Engineer: The target is the von Hippel-Lindau disease tumor suppressor from ray-finned fish.

Target sequence: MAARELPSFEIVLRSLNSDVPTYVTFVNQCGYDARAWWLNFTGNPVSYGDIKPRTRMRMKTYRSHPWVFRASENGAKLLANMKEIYFPELNDIQDGYPVYLEVKITSPVYSLQDYCIMLVQKLVKKKDFDKLDIPQSLKKDLKEFPNLQKELRDLNRVLHAIN

Starting minibinder: MKRFKFQLFFFVKDDDDGGPHPAPIETEFDEEELFYYYQLLKQIARMPKEHLSDDYDEKEKKILKQNVKNLEKLYLKIKQ

Here is the predicted structure of the unmutated complex.
């Protein structure tokens, strides 16, 4: 019961300052809408909107400003350059102008279990989950709907422990 | 154990165009996962409408049934 004393107040994933601008292009390589989330100075996610499939979103951002991406429809995790969190890098300068850095937004490779969980969560009424002939461990997983705030707290907890 | 890379389709709704459309997803699994979760997917595809969410429509049902059919083909090849 003492779990609420975990270091949820130690926010590591957050914007620190706006000292060093950098310029990026978020390229959605998924077959569905990807929502871009900026983690603000208190670590709260702020939506910058949806990126349609096979389209891109140009963004002026800053080195210390982390970004995360989620499927707009169901909140499923997406990857930015194959990582869960994008930390902007310094862009090159050519002829005095910034060169926008490409950031590829992709789906992770799912297990068949993950696919089944997503499908049940979308299609089956919650009250009827118990009617499925499935093991208890999967029933527990079915109750864990995608939740960005919880995922960020979990990530912060892990990152704080190694800092 | 041999692992399979397999494309399945997940359905999404597009508010601008209306109605769901299939979006490919990449999966990876072994024979044990296939044997077990193929049966689960069949179970979901056959669920009576009363147990399905109000969002469920015929396009999503067709996509799910096609996914099950494609996995069934793989399942049967492995059992030979």
């Amino acid at each position: 019961m003492a779990a609420r004393e975990l270091p949820s107040f130690e926010i590591v994933l957050r914007s620190l300052n706006s000292d060093v601008p950098t310029y990026v292009t978020f390229v959605n390589q998924c077959g569905y809408d990807a929502r871009a989330w900026w983690l603000n100075f208190t670590g709260n996610p702020v939506s910058y909107g949806d990126i349609k499939p096979r389209t891109r979103m140009r963004m002026k951002t800053y080195r210390s400003h982390p970004w995360v991406f989620r499927a707009s429809e169901n909140g499923a995790k997406l990857l930015a350059n194959m990582k869960e969190i994008y930390f902007p890098e310094l862009n090159d300068i050519q002829d005095g102008y910034p060169v926008y850095l490409e950031v590829k937004i992709t789906s992770p490779v799912y297990s068949l279990q993950d696919y089944c969980i997503m499908l049940v969560q979308k299609l089956v009424k919650k009250k009827d989950f118990d009617k499925l002939d499935i093991p208890q461990s999967l029933k527990k997983d079915l109750k864990e709907f995608p939740n960005l705030q919880k995922e960020l707290r979990d990530l912060n907890r892990v990152l704080h422990a190694i800092n | 154990m041999k692992r399979f890379k397999f494309q399945l389709f997940f359905f999404v709704k597009d508010d601008d165009d209306g109605g769901p459309h299939p979006a490919p997803i990449e999966t990876e699994f072994d024979e044990e996962e296939l044997f077990y979760y193929y049966q689960l997917l069949k179970q979901i595809a056959r669920m009576p409408k009363e147990h399905l969410s109000d969002d469920y429509d015929e396009k999503e049902k067709k996509i799910l049934k096609q996914n099950v059919k494609n996995l069934e083909k793989l399942y049967l090849k492995i059992k030979q």

Analyst: All structures and outcomes here are computed predictions, untested by experiment.

Engineer: What happens with Tyr37 to Ala, in the binder's first helix?

Analyst: It is expected to reduce affinity sharply. Tyrosine lies against the target's Leu112, Gln113 and Cys116 and hydrogen-bonds to Gln113, while alanine reaches only Leu112. The binder's first strand also loses contacts, so the cost may extend beyond the missing ring.

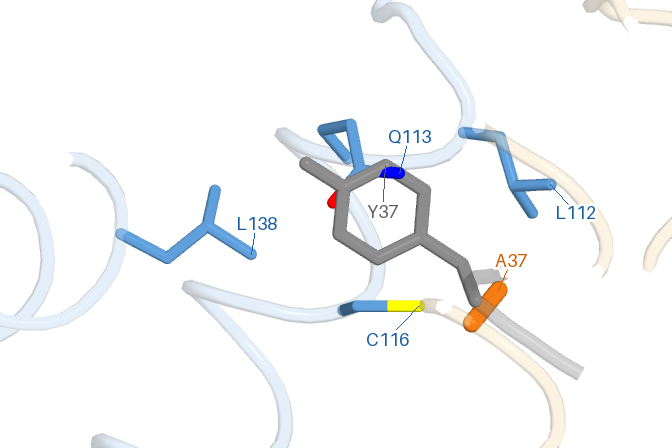
Tyr37 to Ala beside target Leu112, Gln113 and Cys116, with the old side chain gray, the new one orange and target residues blue. Throughout, dashed lines are the polar contacts of just the one model drawn; the text follows the consensus of the predictions, so the two can differ.

Engineer: And Leu8 to Tyr in the first strand, with Asp14 to Val in a loop?

Analyst: That pair is predicted to be very harmful. Leu8 originally rests on the target's Tyr115, and Asp14 grazes its Lys52. Afterward the binder cannot be placed reliably, so contacts cannot tell us which replacement is responsible.

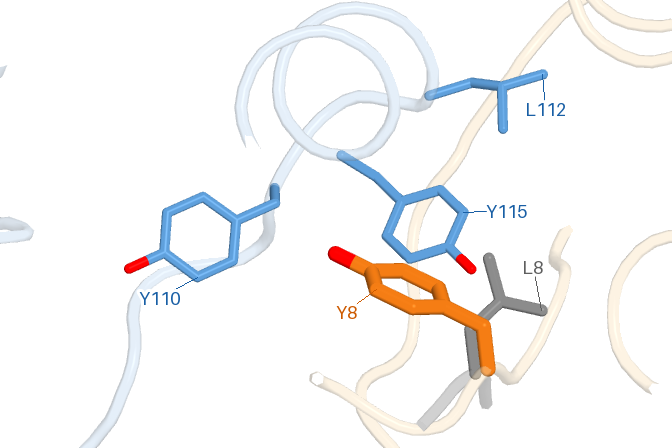
Leu8 to Tyr, with target Tyr110, Leu112 and Tyr115.

Engineer: What about Ala23 to Val, in the second strand?

Analyst: This is expected to enhance affinity, and it becomes the working design. Alanine touches the target's Gly31 and Tyr32, valine only Gly31. The contacts don't explain the gain, though valine's preference for strands may steady the binder.

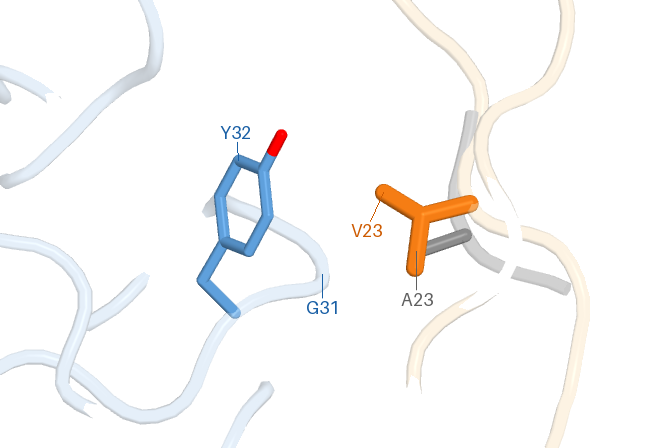
Ala23 to Val, with target Gly31 and Tyr32.

Engineer: Farther along that strand, how does Glu28 to Tyr fare?

Analyst: The prediction is that it is very harmful. Glu28 pairs its backbone with the target's Tyr110. Tyrosine spreads over target residues 109 to 111 and pairs with Leu112 instead, while binder Phe10 loses the target's Met118 and Leu119. The bulky ring may shift the binder at the expense of contacts elsewhere.

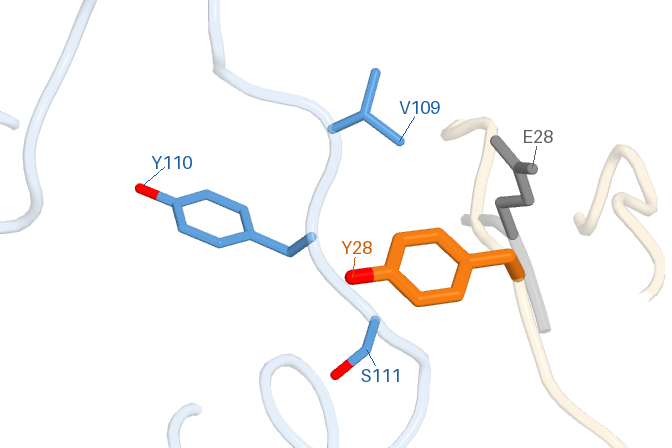
Glu28 to Tyr, with target Val109, Tyr110 and Ser111.

Engineer: Suppose we combine Phe10 to His and Thr27 to Val, one on each strand.

Analyst: Together they are predicted to be helpful, and both enter the working design. Histidine gives up phenylalanine's contacts with the target's Met118, Leu119 and Lys122, but stays against Tyr32 and Tyr115 and hydrogen-bonds to Glu73 and Tyr115. Position 27 moves from the target's Tyr110 to Leu112 and Tyr115, a greasy surface that suits valine. Binder Glu28 also gains a backbone bond to Leu112. Neither replacement can be credited alone.

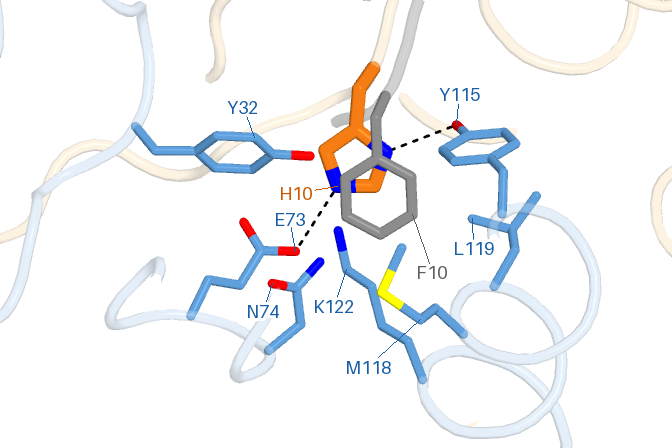
Phe10 to His, with target Tyr32, Glu73, Tyr115, Met118, Leu119 and Lys122.

Engineer: How about Ile25 to Gln with Glu26 to Asn, in the second strand?

Analyst: They are expected to reduce affinity. Glutamine keeps isoleucine's contact with the target's Tyr115 and adds hydrogen bonds to Tyr32, Ser107 and the Pro108 backbone. Asparagine retains the backbone pairing with target Tyr110 but loses Val109. Perhaps the new bonds don't repay the cost of taking polar groups out of water.

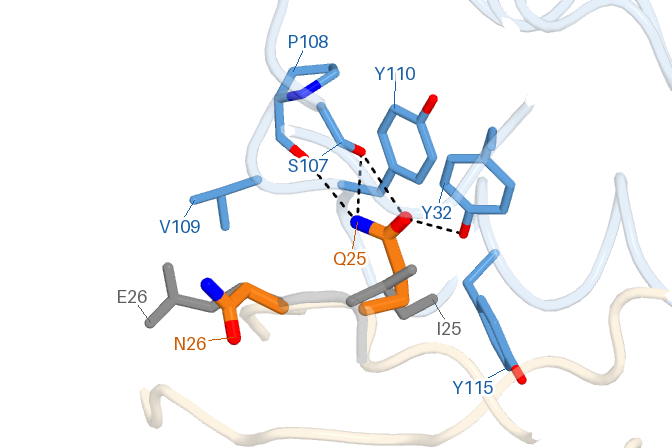
Ile25 to Gln and Glu26 to Asn, with target Tyr32, Ser107, Pro108, Val109, Tyr110 and Tyr115.

Engineer: And Phe9 to Tyr in the first strand, plus Asp15 to Ser in the following loop?

Analyst: These are predicted to be harmless, but bring no gain and aren't kept. Either ring at position 9 only brushes the target's Tyr115. Serine gives up aspartate's salt bridge to target Lys52, which suggests that this charge pair contributes little.

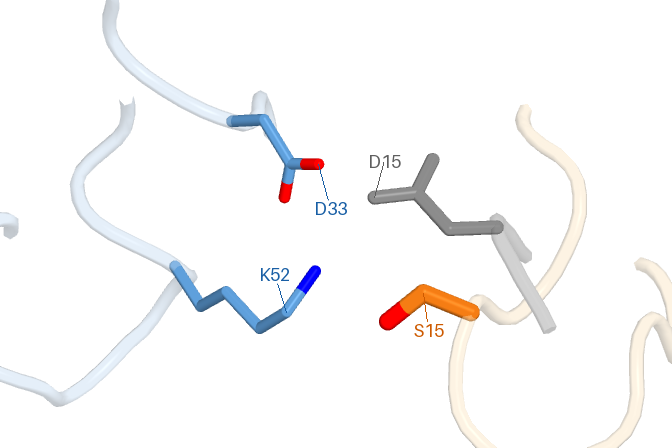
Asp15 to Ser, with target Asp33 and Lys52.

Engineer: Back in the first helix, what does Tyr37 to Ser do?

Analyst: Predicted affinity is about unchanged, and tyrosine stays. Serine keeps only the target's Leu112, losing Gln113, Cys116 and Leu138. Alanine made a similar retreat and fared badly, but in a binder without His10, Val23 and Val27. The contacts don't settle the difference, but the ring appears dispensable here.

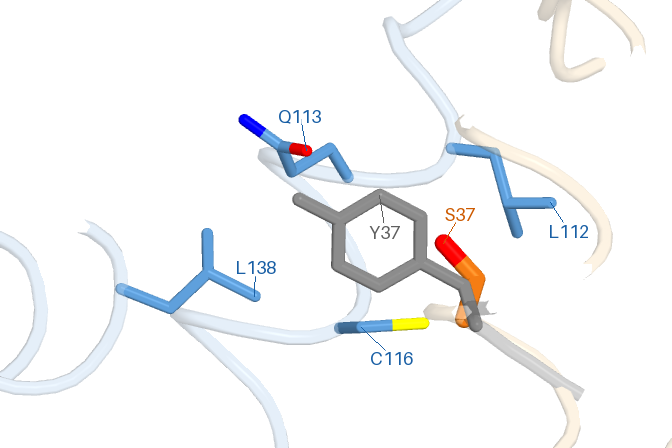
Tyr37 to Ser, with target Leu112, Gln113, Cys116 and Leu138.

Engineer: What of Val27 to Met, in the second strand?

Analyst: A large reduction in affinity is expected. Methionine keeps valine's contacts with the target's Leu112 and Tyr115 and adds Tyr110. However, binder Glu28 loses its backbone bond to Leu112, and His10 its bond to target Glu73. A longer side chain probably crowds a spot that accommodates threonine or valine.

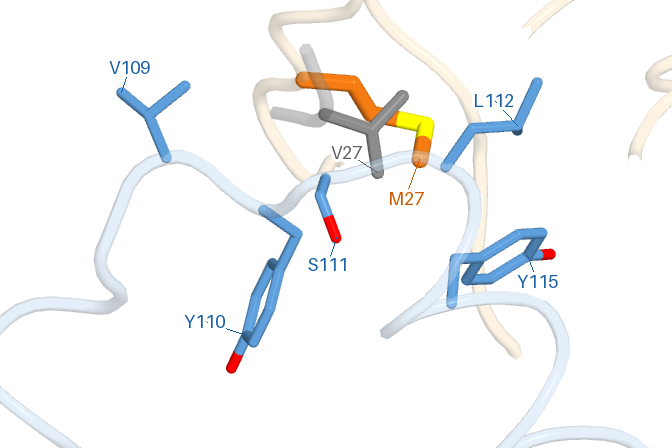
Val27 to Met, with target Val109, Tyr110, Ser111, Leu112 and Tyr115.

Engineer: How does Ile44 to Val, in the first helix, compare?

Analyst: It is predicted to be harmless, though the working design keeps isoleucine. The contacts shift from the target's Val120 and Leu123 to Leu123 and Val124. This hydrophobic patch seems to accept either branched side chain.

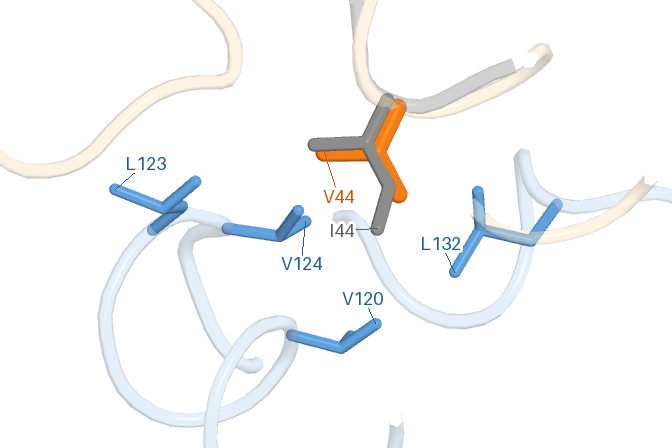
Ile44 to Val, with target Val120, Leu123, Val124 and Leu132.

Engineer: And Leu52 to Val, in the loop between the helices?

Analyst: Affinity is expected to stay much the same, so it isn't adopted. Both side chains only skim the target's Leu123, Val124 and Lys125. Binder Asp54 loses a salt bridge to Lys125 at no apparent cost.

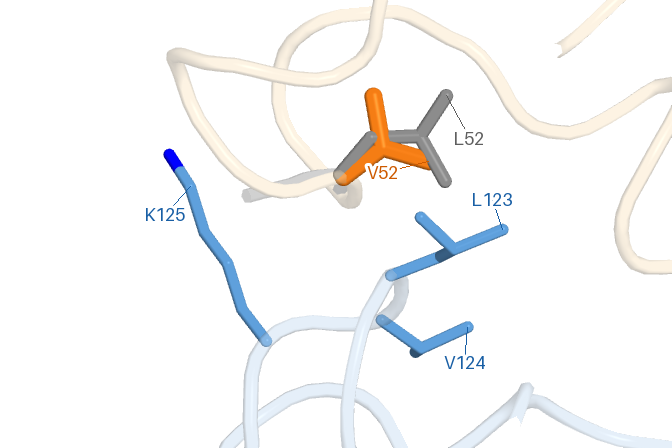
Leu52 to Val, with target Leu123, Val124 and Lys125.

Engineer: Next door, what about His51 to Ser?

Analyst: The replacement is predicted to be harmless, without displacing the working design. Serine preserves the backbone pairing with the target's Lys125 and the hydrogen bond to Asp128, losing only Lys131. Those bonds probably matter more than the ring.

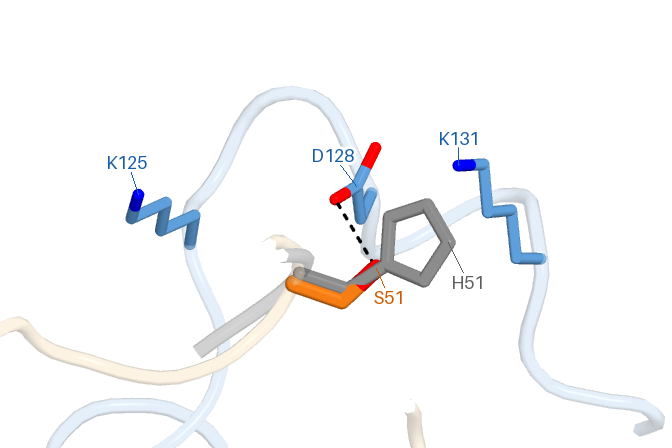
His51 to Ser, with target Lys125, Asp128 and Lys131.

Engineer: What happens with Val12 to Glu, just past the first strand?

Analyst: That is expected to reduce affinity greatly. Valine makes only a glancing contact with the target's Glu73. Glutamate meets target Gly31 and forms a salt bridge with Arg54, but binder His10 loses its bonds to Glu73 and Tyr115. The new charge may pull the loop aside or be repelled by Glu73.

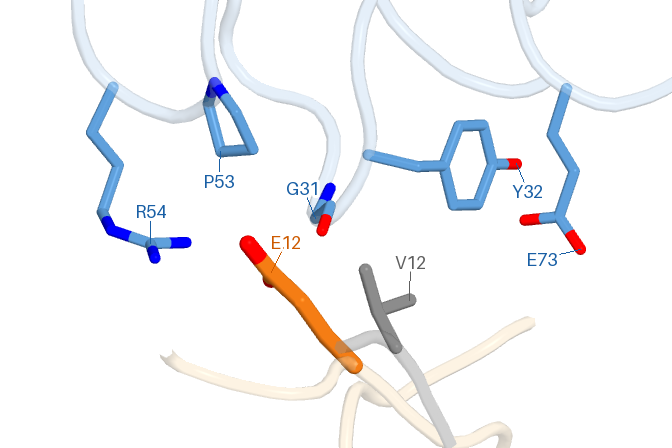
Val12 to Glu, with target Gly31, Tyr32, Arg54 and Glu73.

Engineer: And Tyr37 to Met together with Leu52 to Phe?

Analyst: The pair is expected to enhance affinity, and both join the working design. Methionine still covers the target's Leu112, Gln113 and Cys116, without tyrosine's hydrogen bond or Leu138 contact. Binder Glu33 now bonds to the backbone of Leu112 and Gln113, perhaps because the slimmer side chain lets the helix settle. Phenylalanine, like leucine, sits at the fringe near target Leu123 and Lys125. Their separate contributions are unknown.

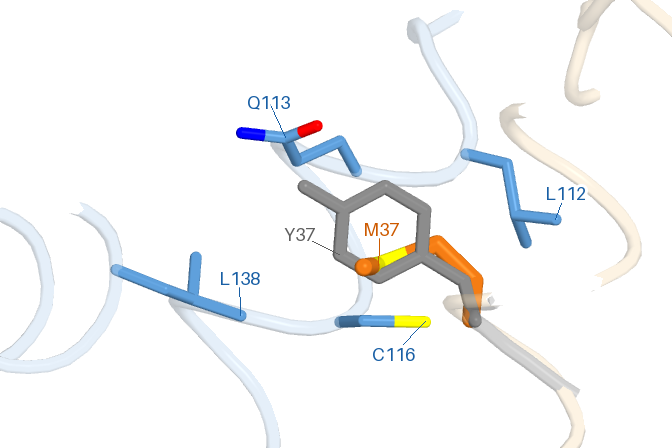
Tyr37 to Met, with target Leu112, Gln113, Cys116 and Leu138.

Engineer: What about Tyr56 to Glu in the loop, with Glu60 to Met in the second helix?

Analyst: This combination is predicted to be harmful. Position 56 loses its hold on the target's Leu123. Methionine still touches Leu123 but cannot form Glu60's salt bridge with target Lys122. Binder His10 also loses its hydrogen bonds, and any of these losses could contribute.

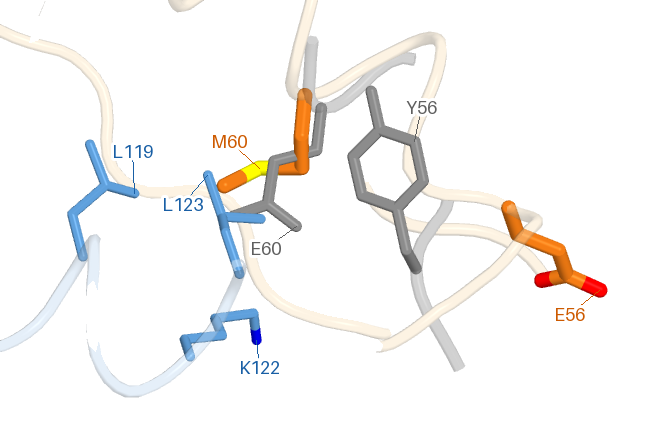
Tyr56 to Glu and Glu60 to Met, with target Leu119, Lys122 and Leu123.

Engineer: How does Glu28 to Asp, in the second strand, do?

Analyst: It is predicted to be harmless, with no advantage, so glutamate remains. Aspartate keeps the contact with the target's Val109 and the backbone pairing with Tyr110 and Leu112. Backbone bonds appear to do the work here, and a shorter acid leaves them undisturbed.

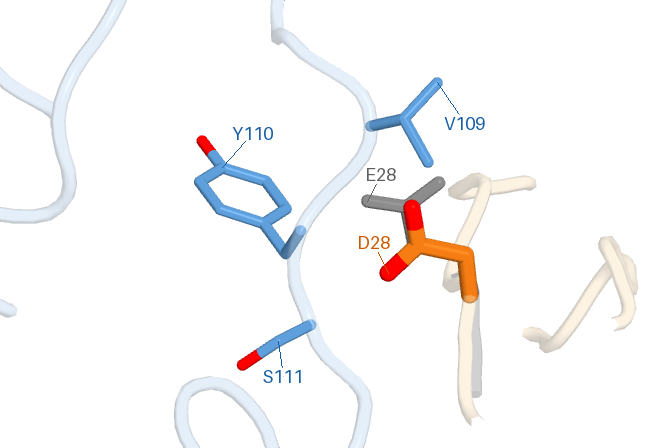
Glu28 to Asp, with target Val109, Tyr110 and Ser111.

Engineer: Which design comes out best overall?

Analyst: The one carrying Phe10 to His, Ala23 to Val, Thr27 to Val, Tyr37 to Met and Leu52 to Phe. It is expected to enhance affinity greatly over the start, and its interface is modelled with confidence.

Its sequence: MKRFKFQLFHFVKDDDDGGPHPVPIEVEFDEEELFYMYQLLKQIARMPKEHFSDDYDEKEKKILKQNVKNLEKLYLKIKQ

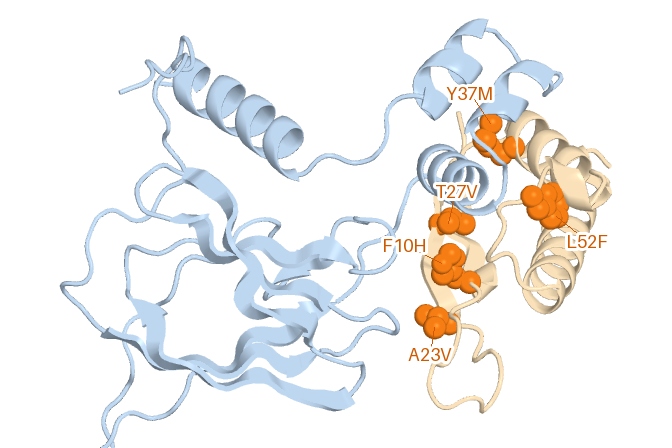
The final complex, with the target pale blue, the binder pale orange and side chains that differ from the start as orange spheres.

Engineer: So what does this target want from a binder?

Analyst: The predictions favor a strand whose positions 26 and 28 pair with the target's backbone at Tyr110 and Leu112, with compact hydrophobic residues at 23, 25 and 27. Together with Val27, they favor histidine at 10, bonding to target Glu73 and Tyr115.

In the best design, nonpolar side chains at 37, 40, 41, 44 and 47 cover the target from Leu112 through Val124 to Leu132. Backbone bonds from binder residues 51 and 53, along with Tyr56 and Glu60, hold the target's stretch from Lys122 to Lys125. Positions 44, 51 and 52 tolerate smaller residues.

The predictions disfavor a long side chain at 27, a bulky ring at 28, glutamate at 12, and the paired replacements tried at 8 and 14, 25 and 26, and 56 and 60. Alanine at 37 is risky, although serine is tolerated in a later design. Above all, they warn against new local contacts that cost the strand pairing or His10's hydrogen bonds.